The binder covers a surface of an AbrB/MazE/SpoVT family DNA-binding domain-containing protein from Chloroflexota, formed by a helix, neighbouring strands and their loops. Every structure and every effect on binding described here is computed, not measured.

Target: MERAHQTISGDGLQIPLPLMQRYGLQPGAQVVLELGVEGIRVLPALAHRAKIESRALRHLLRHLGDAVTIEARQREDAWRVTVFASDSLRPIGELIYDLAGDFLEKPSTPLETMRRRAVEVMGDQ

Starting nanobody: QVKLEESGGGLVQAGGSLRLSCAASERSFSRATTAWFRQAPGAEREFVAVIMWVGAEIYYADSVKGRFTISRDNAKVTVYLQMNNLKREDTAVYFCAVIGSDPSGGRVRFRFYWGQGTQVTVSS

The two are predicted to dock like this:
Amino acid sequence: MERAHQTISGDGLQIPLPLMQRYGLQPGAQVVLELGVEGIRVLPALAHRAKIESRALRHLLRHLGDAVTIEARQREDAWRVTVFASDSLRPIGELIYDLAGDFLEKPSTPLETMRRRAVEVMGDQ
Amino acid sequence: QVKLEESGGGLVQAGGSLRLSCAASERSFSRATTAWFRQAPGAEREFVAVIMWVGAEIYYADSVKGRFTISRDNAKVTVYLQMNNLKREDTAVYFCAVIGSDPSGGRVRFRFYWGQGTQVTVSS
Repeated sequence: MERAHQTISGDGLQIPLPLMQRYGLQPGAQVVLELGVEGIRVLPALAHRAKIESRALRHLLRHLGDAVTIEARQREDAWRVTVFASDSLRPIGELIYDLAGDFLEKPSTPLETMRRRAVEVMGDQ
Repeated sequence: QVKLEESGGGLVQAGGSLRLSCAASERSFSRATTAWFRQAPGAEREFVAVIMWVGAEIYYADSVKGRFTISRDNAKVTVYLQMNNLKREDTAVYFCAVIGSDPSGGRVRFRFYWGQGTQVTVSS
């Protein structure tokens, strides 16, 4: 457990940016404050399904802009968006977002891979 | 059946500006995601800009960021693309698209409804 000392000012509680960045919080990030009798917890704001679906569409427009089907499911630690080419039932990839709705590139299927799979799926049909 | 009317294209000098308009004939599509695409001769159609219905979020292709601005007039059911500092590489037919969403069984199908396109030609 790390401890830091801070003083409340007329602008409220100020947390130094270097401390926030160690926990993945950048300027402009939205947070949820959990207010309890024992204290305040600062958590990333949670995205809802529609926001995730909108961001997935934006991502896919750059390379798959004719027709796509997606399925967004929330897991314990992330949103998983399964991508299907047009009306196909075979998945061509996944887009992964954290609970705040920010894109996670490493666990996601690269766009060029999904484009190649989409051609294979349409060709097999 | 959605009818989209693009206007505002034409011939313009490099460095100049144009404003494209996309008007939908159906009020039911006034709350839809709207995007601009473009297609140069011999090239694939490419994404330019989108204004999402959810949260009114706006995204641009990297090649136009800082030069193009997409906006929506909620009263007129019209989406605009303001194009500034135009370059020869911007020469293309510009298409407006309305993107509907069909949720079913936990899935969402995105369907594109296209206009006929408006020509933008940038000369030196």

Numbering is sequential along each chain, not by an antibody scheme. Substitutions are always in the binder, and the residues they touch are the target's. The starting design is the first running best.

In CDR3, R107 lies against target T69, E71 and F84, and R109 forms a salt bridge with D87. What do R107→E and R109→S do?

Prediction: The candidate ranks far lower, with no reliable pose. Swapping positive charges for an acid and a serine probably suits this acidic patch poorly.

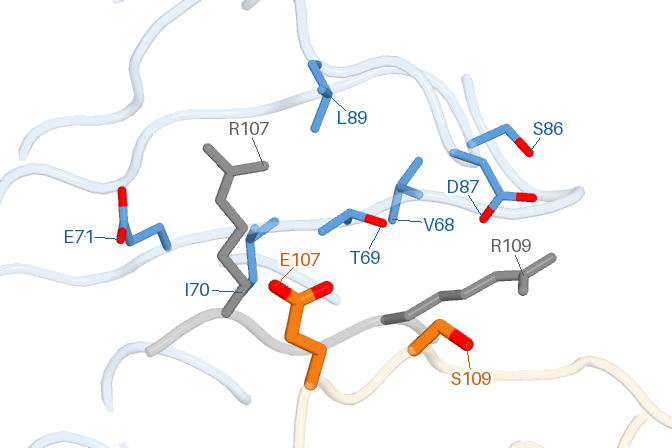
R107→E and R109→S laid onto the earlier pose near target T69, E71 and D87, with old side chains gray, new ones orange and target residues blue. Only one of the repeated predictions is pictured each time, with dashes for its possible hydrogen bonds; a bond that most other predictions lack is treated as absent in the text.

CDR3's G106 grazes target I70 and E71. Nearby, F110 rests on L57, V68 and I70, with a backbone hydrogen bond to V68. How do G106→V, R107→K and F110→W fare?

Prediction: They are disfavored. V106 meets E71, K107 keeps arginine's neighbours, and W110 additionally reaches E53 and A56. More contact does not ensure a better fit.

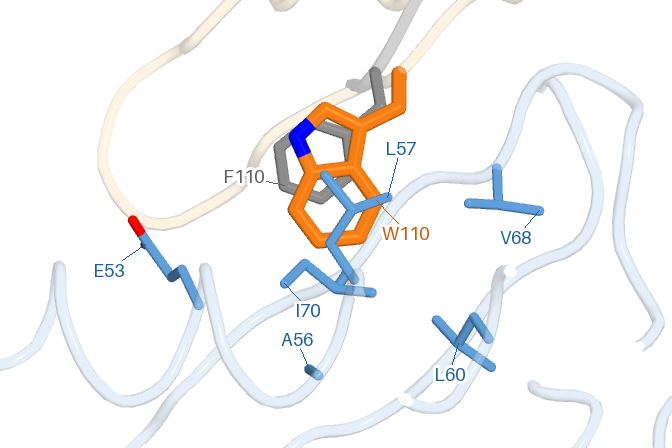
F110→W among target E53, A56, L57, V68 and I70.

T33 in CDR1 brushes target L57, V50 in CDR2 touches L61, and F112 in CDR3 contacts L61 and D66. What follows from T33→S, V50→T and F112→Y?

Prediction: The ranking hardly moves. These similarly shaped replacements keep their partners, and Y112 adds a backbone hydrogen bond with D66.

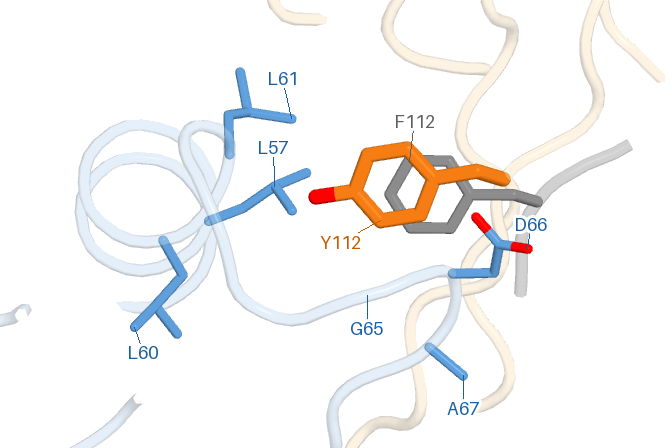
F112→Y beside target L61 and D66.

Neither P103 nor R111 in CDR3 has a lasting target contact. Do P103→R and R111→Q matter?

Prediction: The pair ranks higher and becomes the running best. R103 forms a salt bridge with target E53, despite the nearby positive R49, while Q111 skims D66 and A67. The bridge is a plausible cause, but neither substitution is tested alone.

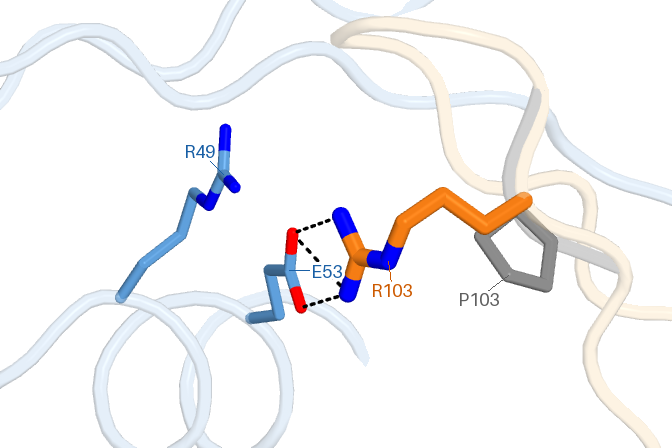
P103→R with target R49 and E53.

CDR3's I99 leans on target L57, and F112 still touches L61 and D66. What about I99→V with F112→D?

Prediction: Binding is predicted to be much worse, and the pose is uncertain. Aspartate may be repelled by D66, while valine offers L57 less hydrophobic surface.

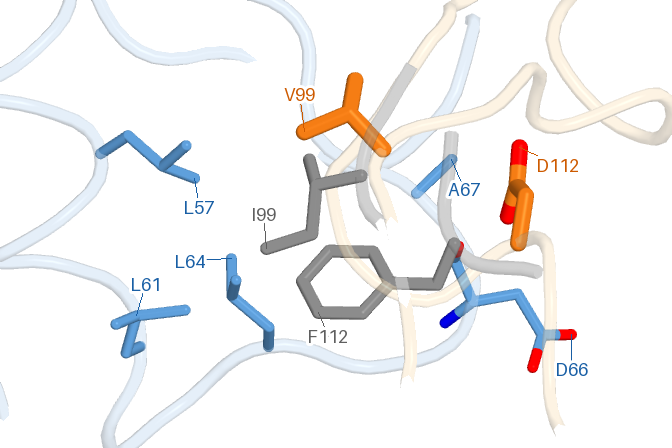
F112→D and I99→V laid onto the earlier pose near target L57, L61 and D66.

How does F112→P alone affect that contact with target L61 and D66?

Prediction: The calculation favors it, making this the running best. P112 sits against L64, D66 and A67, while binder T33 settles onto L57 and binder R109 onto A67. A compact, rigid ring may seat CDR3 better against the target loop.

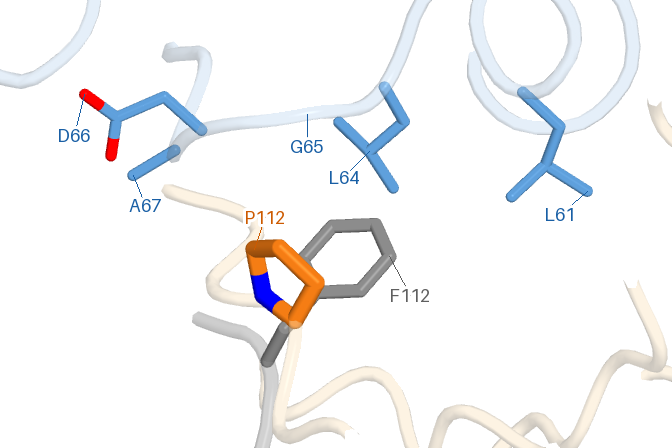
F112→P beside target L64, D66 and A67.

F110 covers target L57, V68 and I70 and bonds to V68's backbone. What does F110→P do?

Prediction: It ranks far lower and yields no dependable pose. Proline lacks the amide hydrogen used in backbone pairing, and probably cannot cover the hydrophobic patch either.

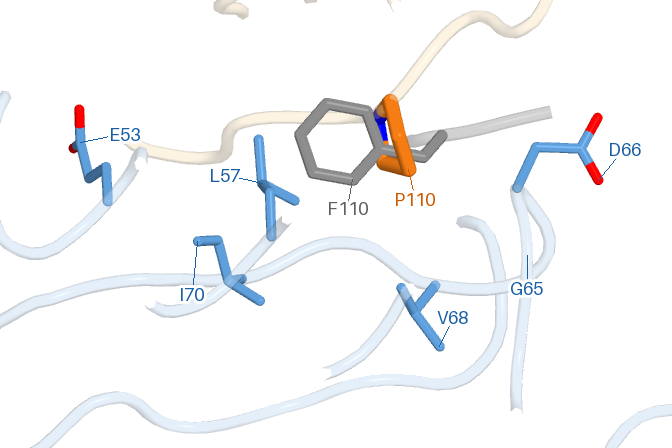
F110→P near target L57, V68 and I70.

And F110→W alone, on the same three target residues?

Prediction: This candidate is predicted to bind worse. W110 keeps the backbone bond and adds E53 and A56, but binder R109 loses A67 and binder P112 loses L64. The larger ring seems to displace its neighbours.

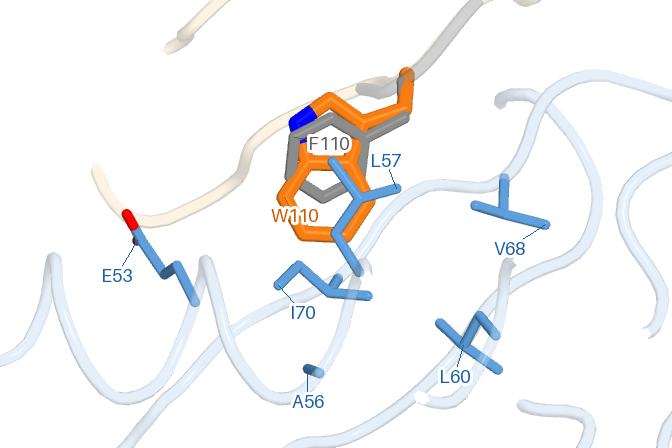
F110→W against target E53, A56, L57, V68 and I70.

T33 now rests on target L57. What is the effect of T33→A?

Prediction: The ranking is essentially unchanged. A33 only grazes L57, so this contact appears to contribute little.

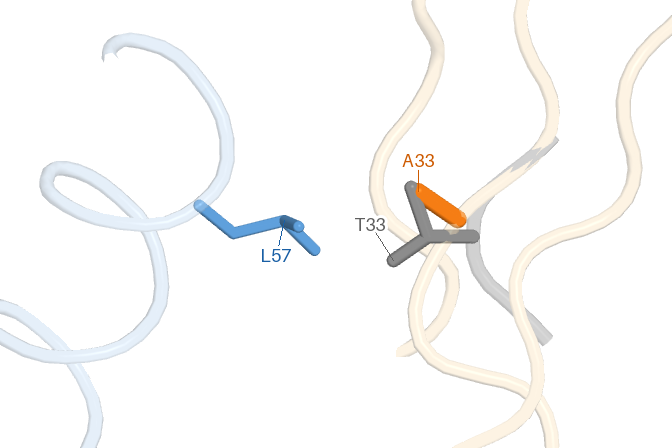
T33→A near target L57, with the old binder laid onto the new pose.

I99 now touches target L57 and L61, and R103 pairs with E53. CDR3's V108 contacts E53 and I70, bonding to I70's backbone. How do I99→R, R103→P and V108→L fare?

Prediction: They are strongly disfavored, with no trustworthy pose. A charge among leucines, removal of the salt bridge and a bulkier residue at 108 could each contribute.

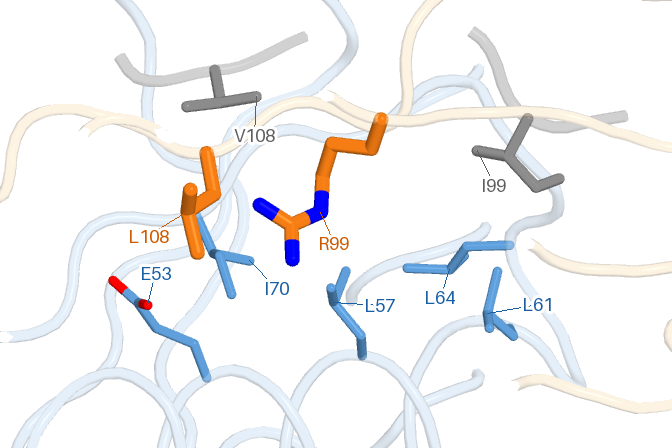
V108→L and I99→R near target E53, L57, L61 and I70.

T33 touches target L57, CDR2's E57 brushes target R55, and R103 pairs with E53. What comes of T33→L, E57→D and R103→K?

Prediction: The candidate ranks lower. L33 and K103 retain the contact and the bridge, while D57 has no stable partner. Binder R109 gains a hydrogen bond to S86 but loses A67. Binder M52 and I99 both lose target L57, perhaps crowded out by the new leucine.

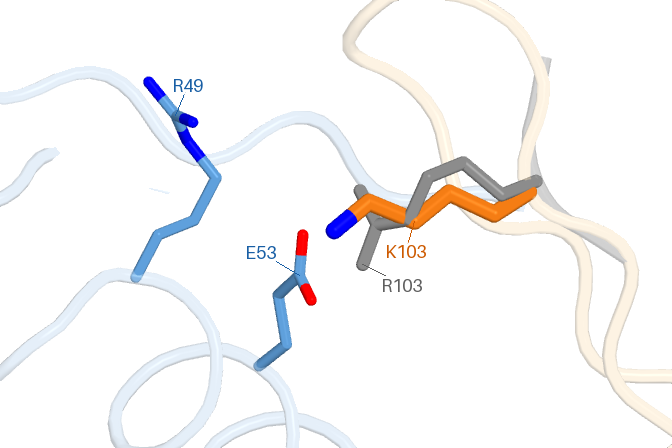
R103→K with target R49 and E53.

I99 lies on target L57 and L61, and R109 contacts A67 and bridges to D87. What do I99→R and R109→L do?

Prediction: Binding is predicted to be far worse. R99 keeps L57 and bonds to G65's backbone but leaves L61, and L109 only skims the target. Binder V50 and P112 also lose L61 and L64, respectively. The losses of hydrophobic packing and of the D87 bridge probably both count.

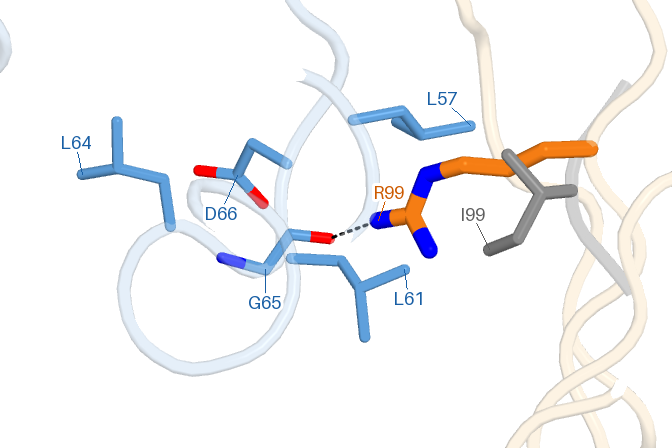
I99→R near target L57, L61 and G65.

M52 in CDR2 lies against target S54 and L57. How does M52→Q compare?

Prediction: It ranks about level. Q52 gives up L57 but hydrogen-bonds to S54's side chain and backbone. Binder V54 gains A50, and binder E57 bridges to R58. These gains seem to offset the lost packing.

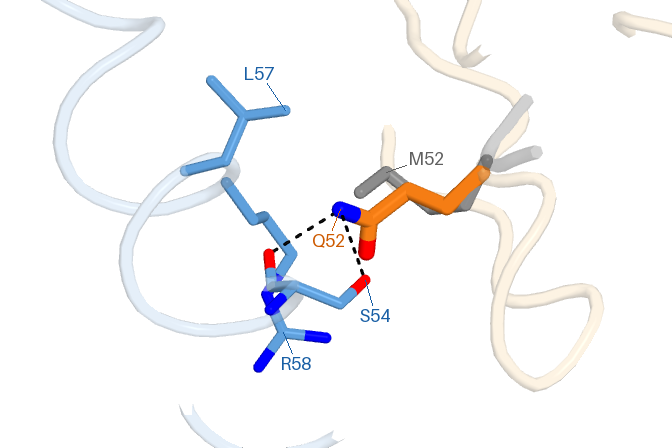
M52→Q beside target S54, L57 and R58.

V108 touches target E53 and I70, and F110 covers L57, V68 and I70. What about V108→T with F110→I?

Prediction: The calculation disfavors the pair. Both backbone bonds survive and I110 keeps the same partners, but T108 trades packing for a hydrogen bond to E53. Binder R109 stops packing against A67 and D87. Reduced hydrophobic coverage is a likely reason.

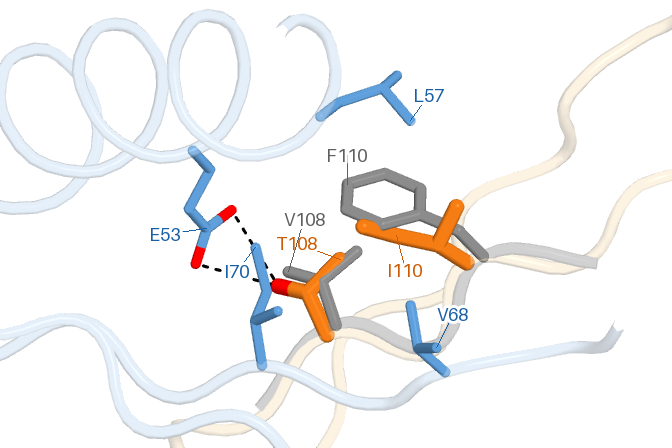
F110→I and V108→T against target E53, L57, V68 and I70.

R107 lies across target T69, E71 and F84, now with a salt bridge to E71. What does R107→K do alone?

Prediction: There is little difference. K107 keeps all three neighbours, though the bridge goes and binder P112 loses L64. A long, positive side chain appears sufficient.

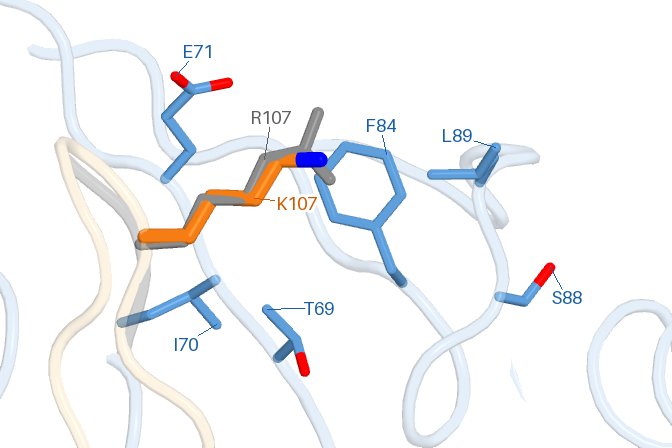
R107→K beside target T69, E71 and F84.

CDR2's Y59 rests on target R58, and F110 on L57, V68 and I70. How do Y59→R and F110→I fare?

Prediction: They rank much lower. I110 keeps its contacts, though binder R109 loses A67. R59 puts a positive charge against R58, and repulsion may outweigh the bridge that binder E57 gains there.

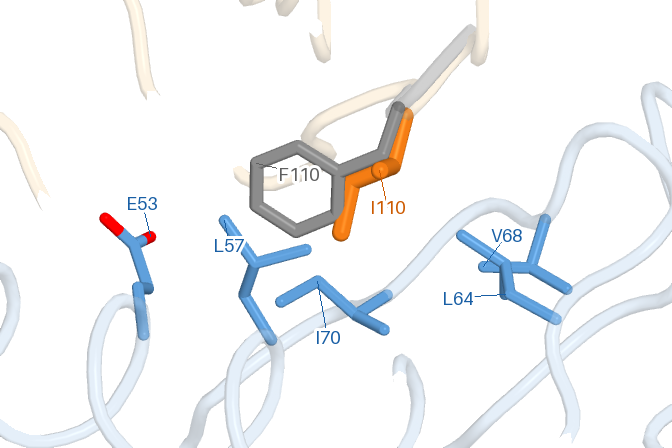
F110→I among target L57, V68 and I70.

R107 and R109 pair with target E71 and D87, with V108 on E53 and I70 between them. What follows from R107→Q, V108→N and R109→E?

Prediction: The candidate is heavily disfavored, and its pose is unresolved. It removes two positive charges and a hydrophobic side chain, and probably sets an acid against D87.

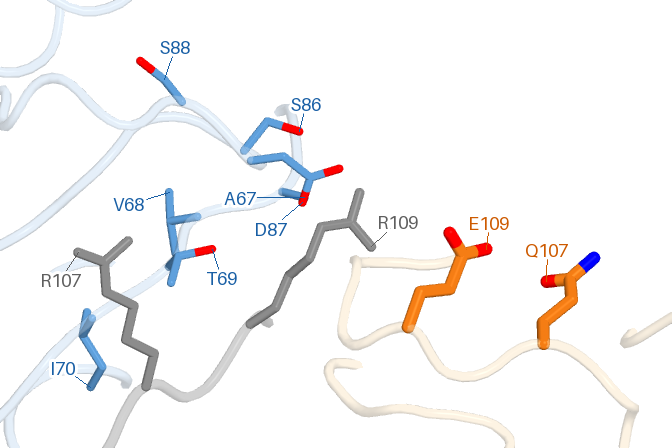
R109→E and R107→Q laid onto the earlier pose near target T69, S86 and D87.

In the running best, CDR2's W53, V54 and A56 have no lasting target contacts. What do W53→E, V54→L and A56→G do?

Prediction: The candidate is predicted to bind better and becomes the running best. Binder L54 reaches target A50, K51 and S54, and binder R109 gains a hydrogen bond to S86. The other two new residues make no stable contact. Leucine's longer reach may explain the gain, though it is not tested alone.

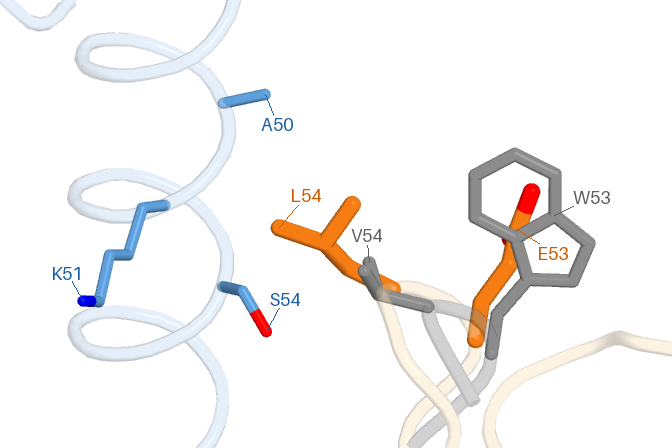
V54→L and W53→E near target A50, K51 and S54.

That candidate is the overall best, carrying P103→R, R111→Q, F112→P, W53→E, V54→L and A56→G. It ranks far above the start, with a confidently predicted interface.

Final nanobody: QVKLEESGGGLVQAGGSLRLSCAASERSFSRATTAWFRQAPGAEREFVAVIMELGGEIYYADSVKGRFTISRDNAKVTVYLQMNNLKREDTAVYFCAVIGSDRSGGRVRFQPYWGQGTQVTVSS

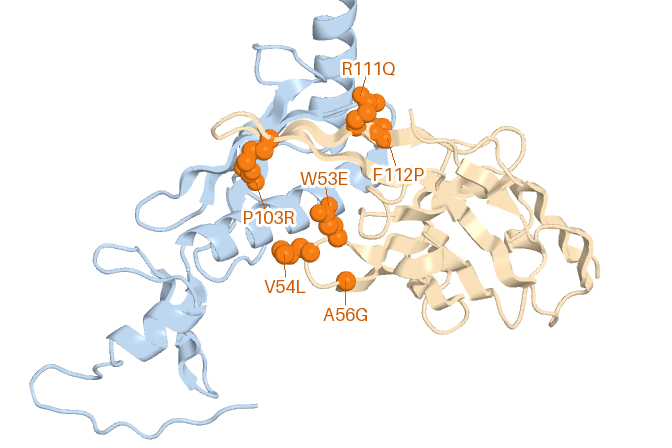
The final complex, target pale blue and binder pale orange, with side chains that differ from the start as orange spheres.

The predictions favor a binder that pairs its CDR3 backbone with target V68 and I70 and covers the hydrophobic surface they share with L57 and L61. Phenylalanine suits binder position 110 best among those tried, supported by isoleucine at 99 and valine at 108. Proline at 112 fits the target loop around D66.

Around this core, the favored designs place positive side chains at binder 103, 107 and 109, facing target E53, E71 and D87, with lysine acceptable at 107. They keep tyrosine at 59 and gain leucine at 54 against the helix, while positions 33 and 52 tolerate some change.

The calculation argues against proline or tryptophan at binder 110. On the weaker evidence of combined substitutions, it also disfavors acids at 107, 109 or 112, and arginine at 99 or 59.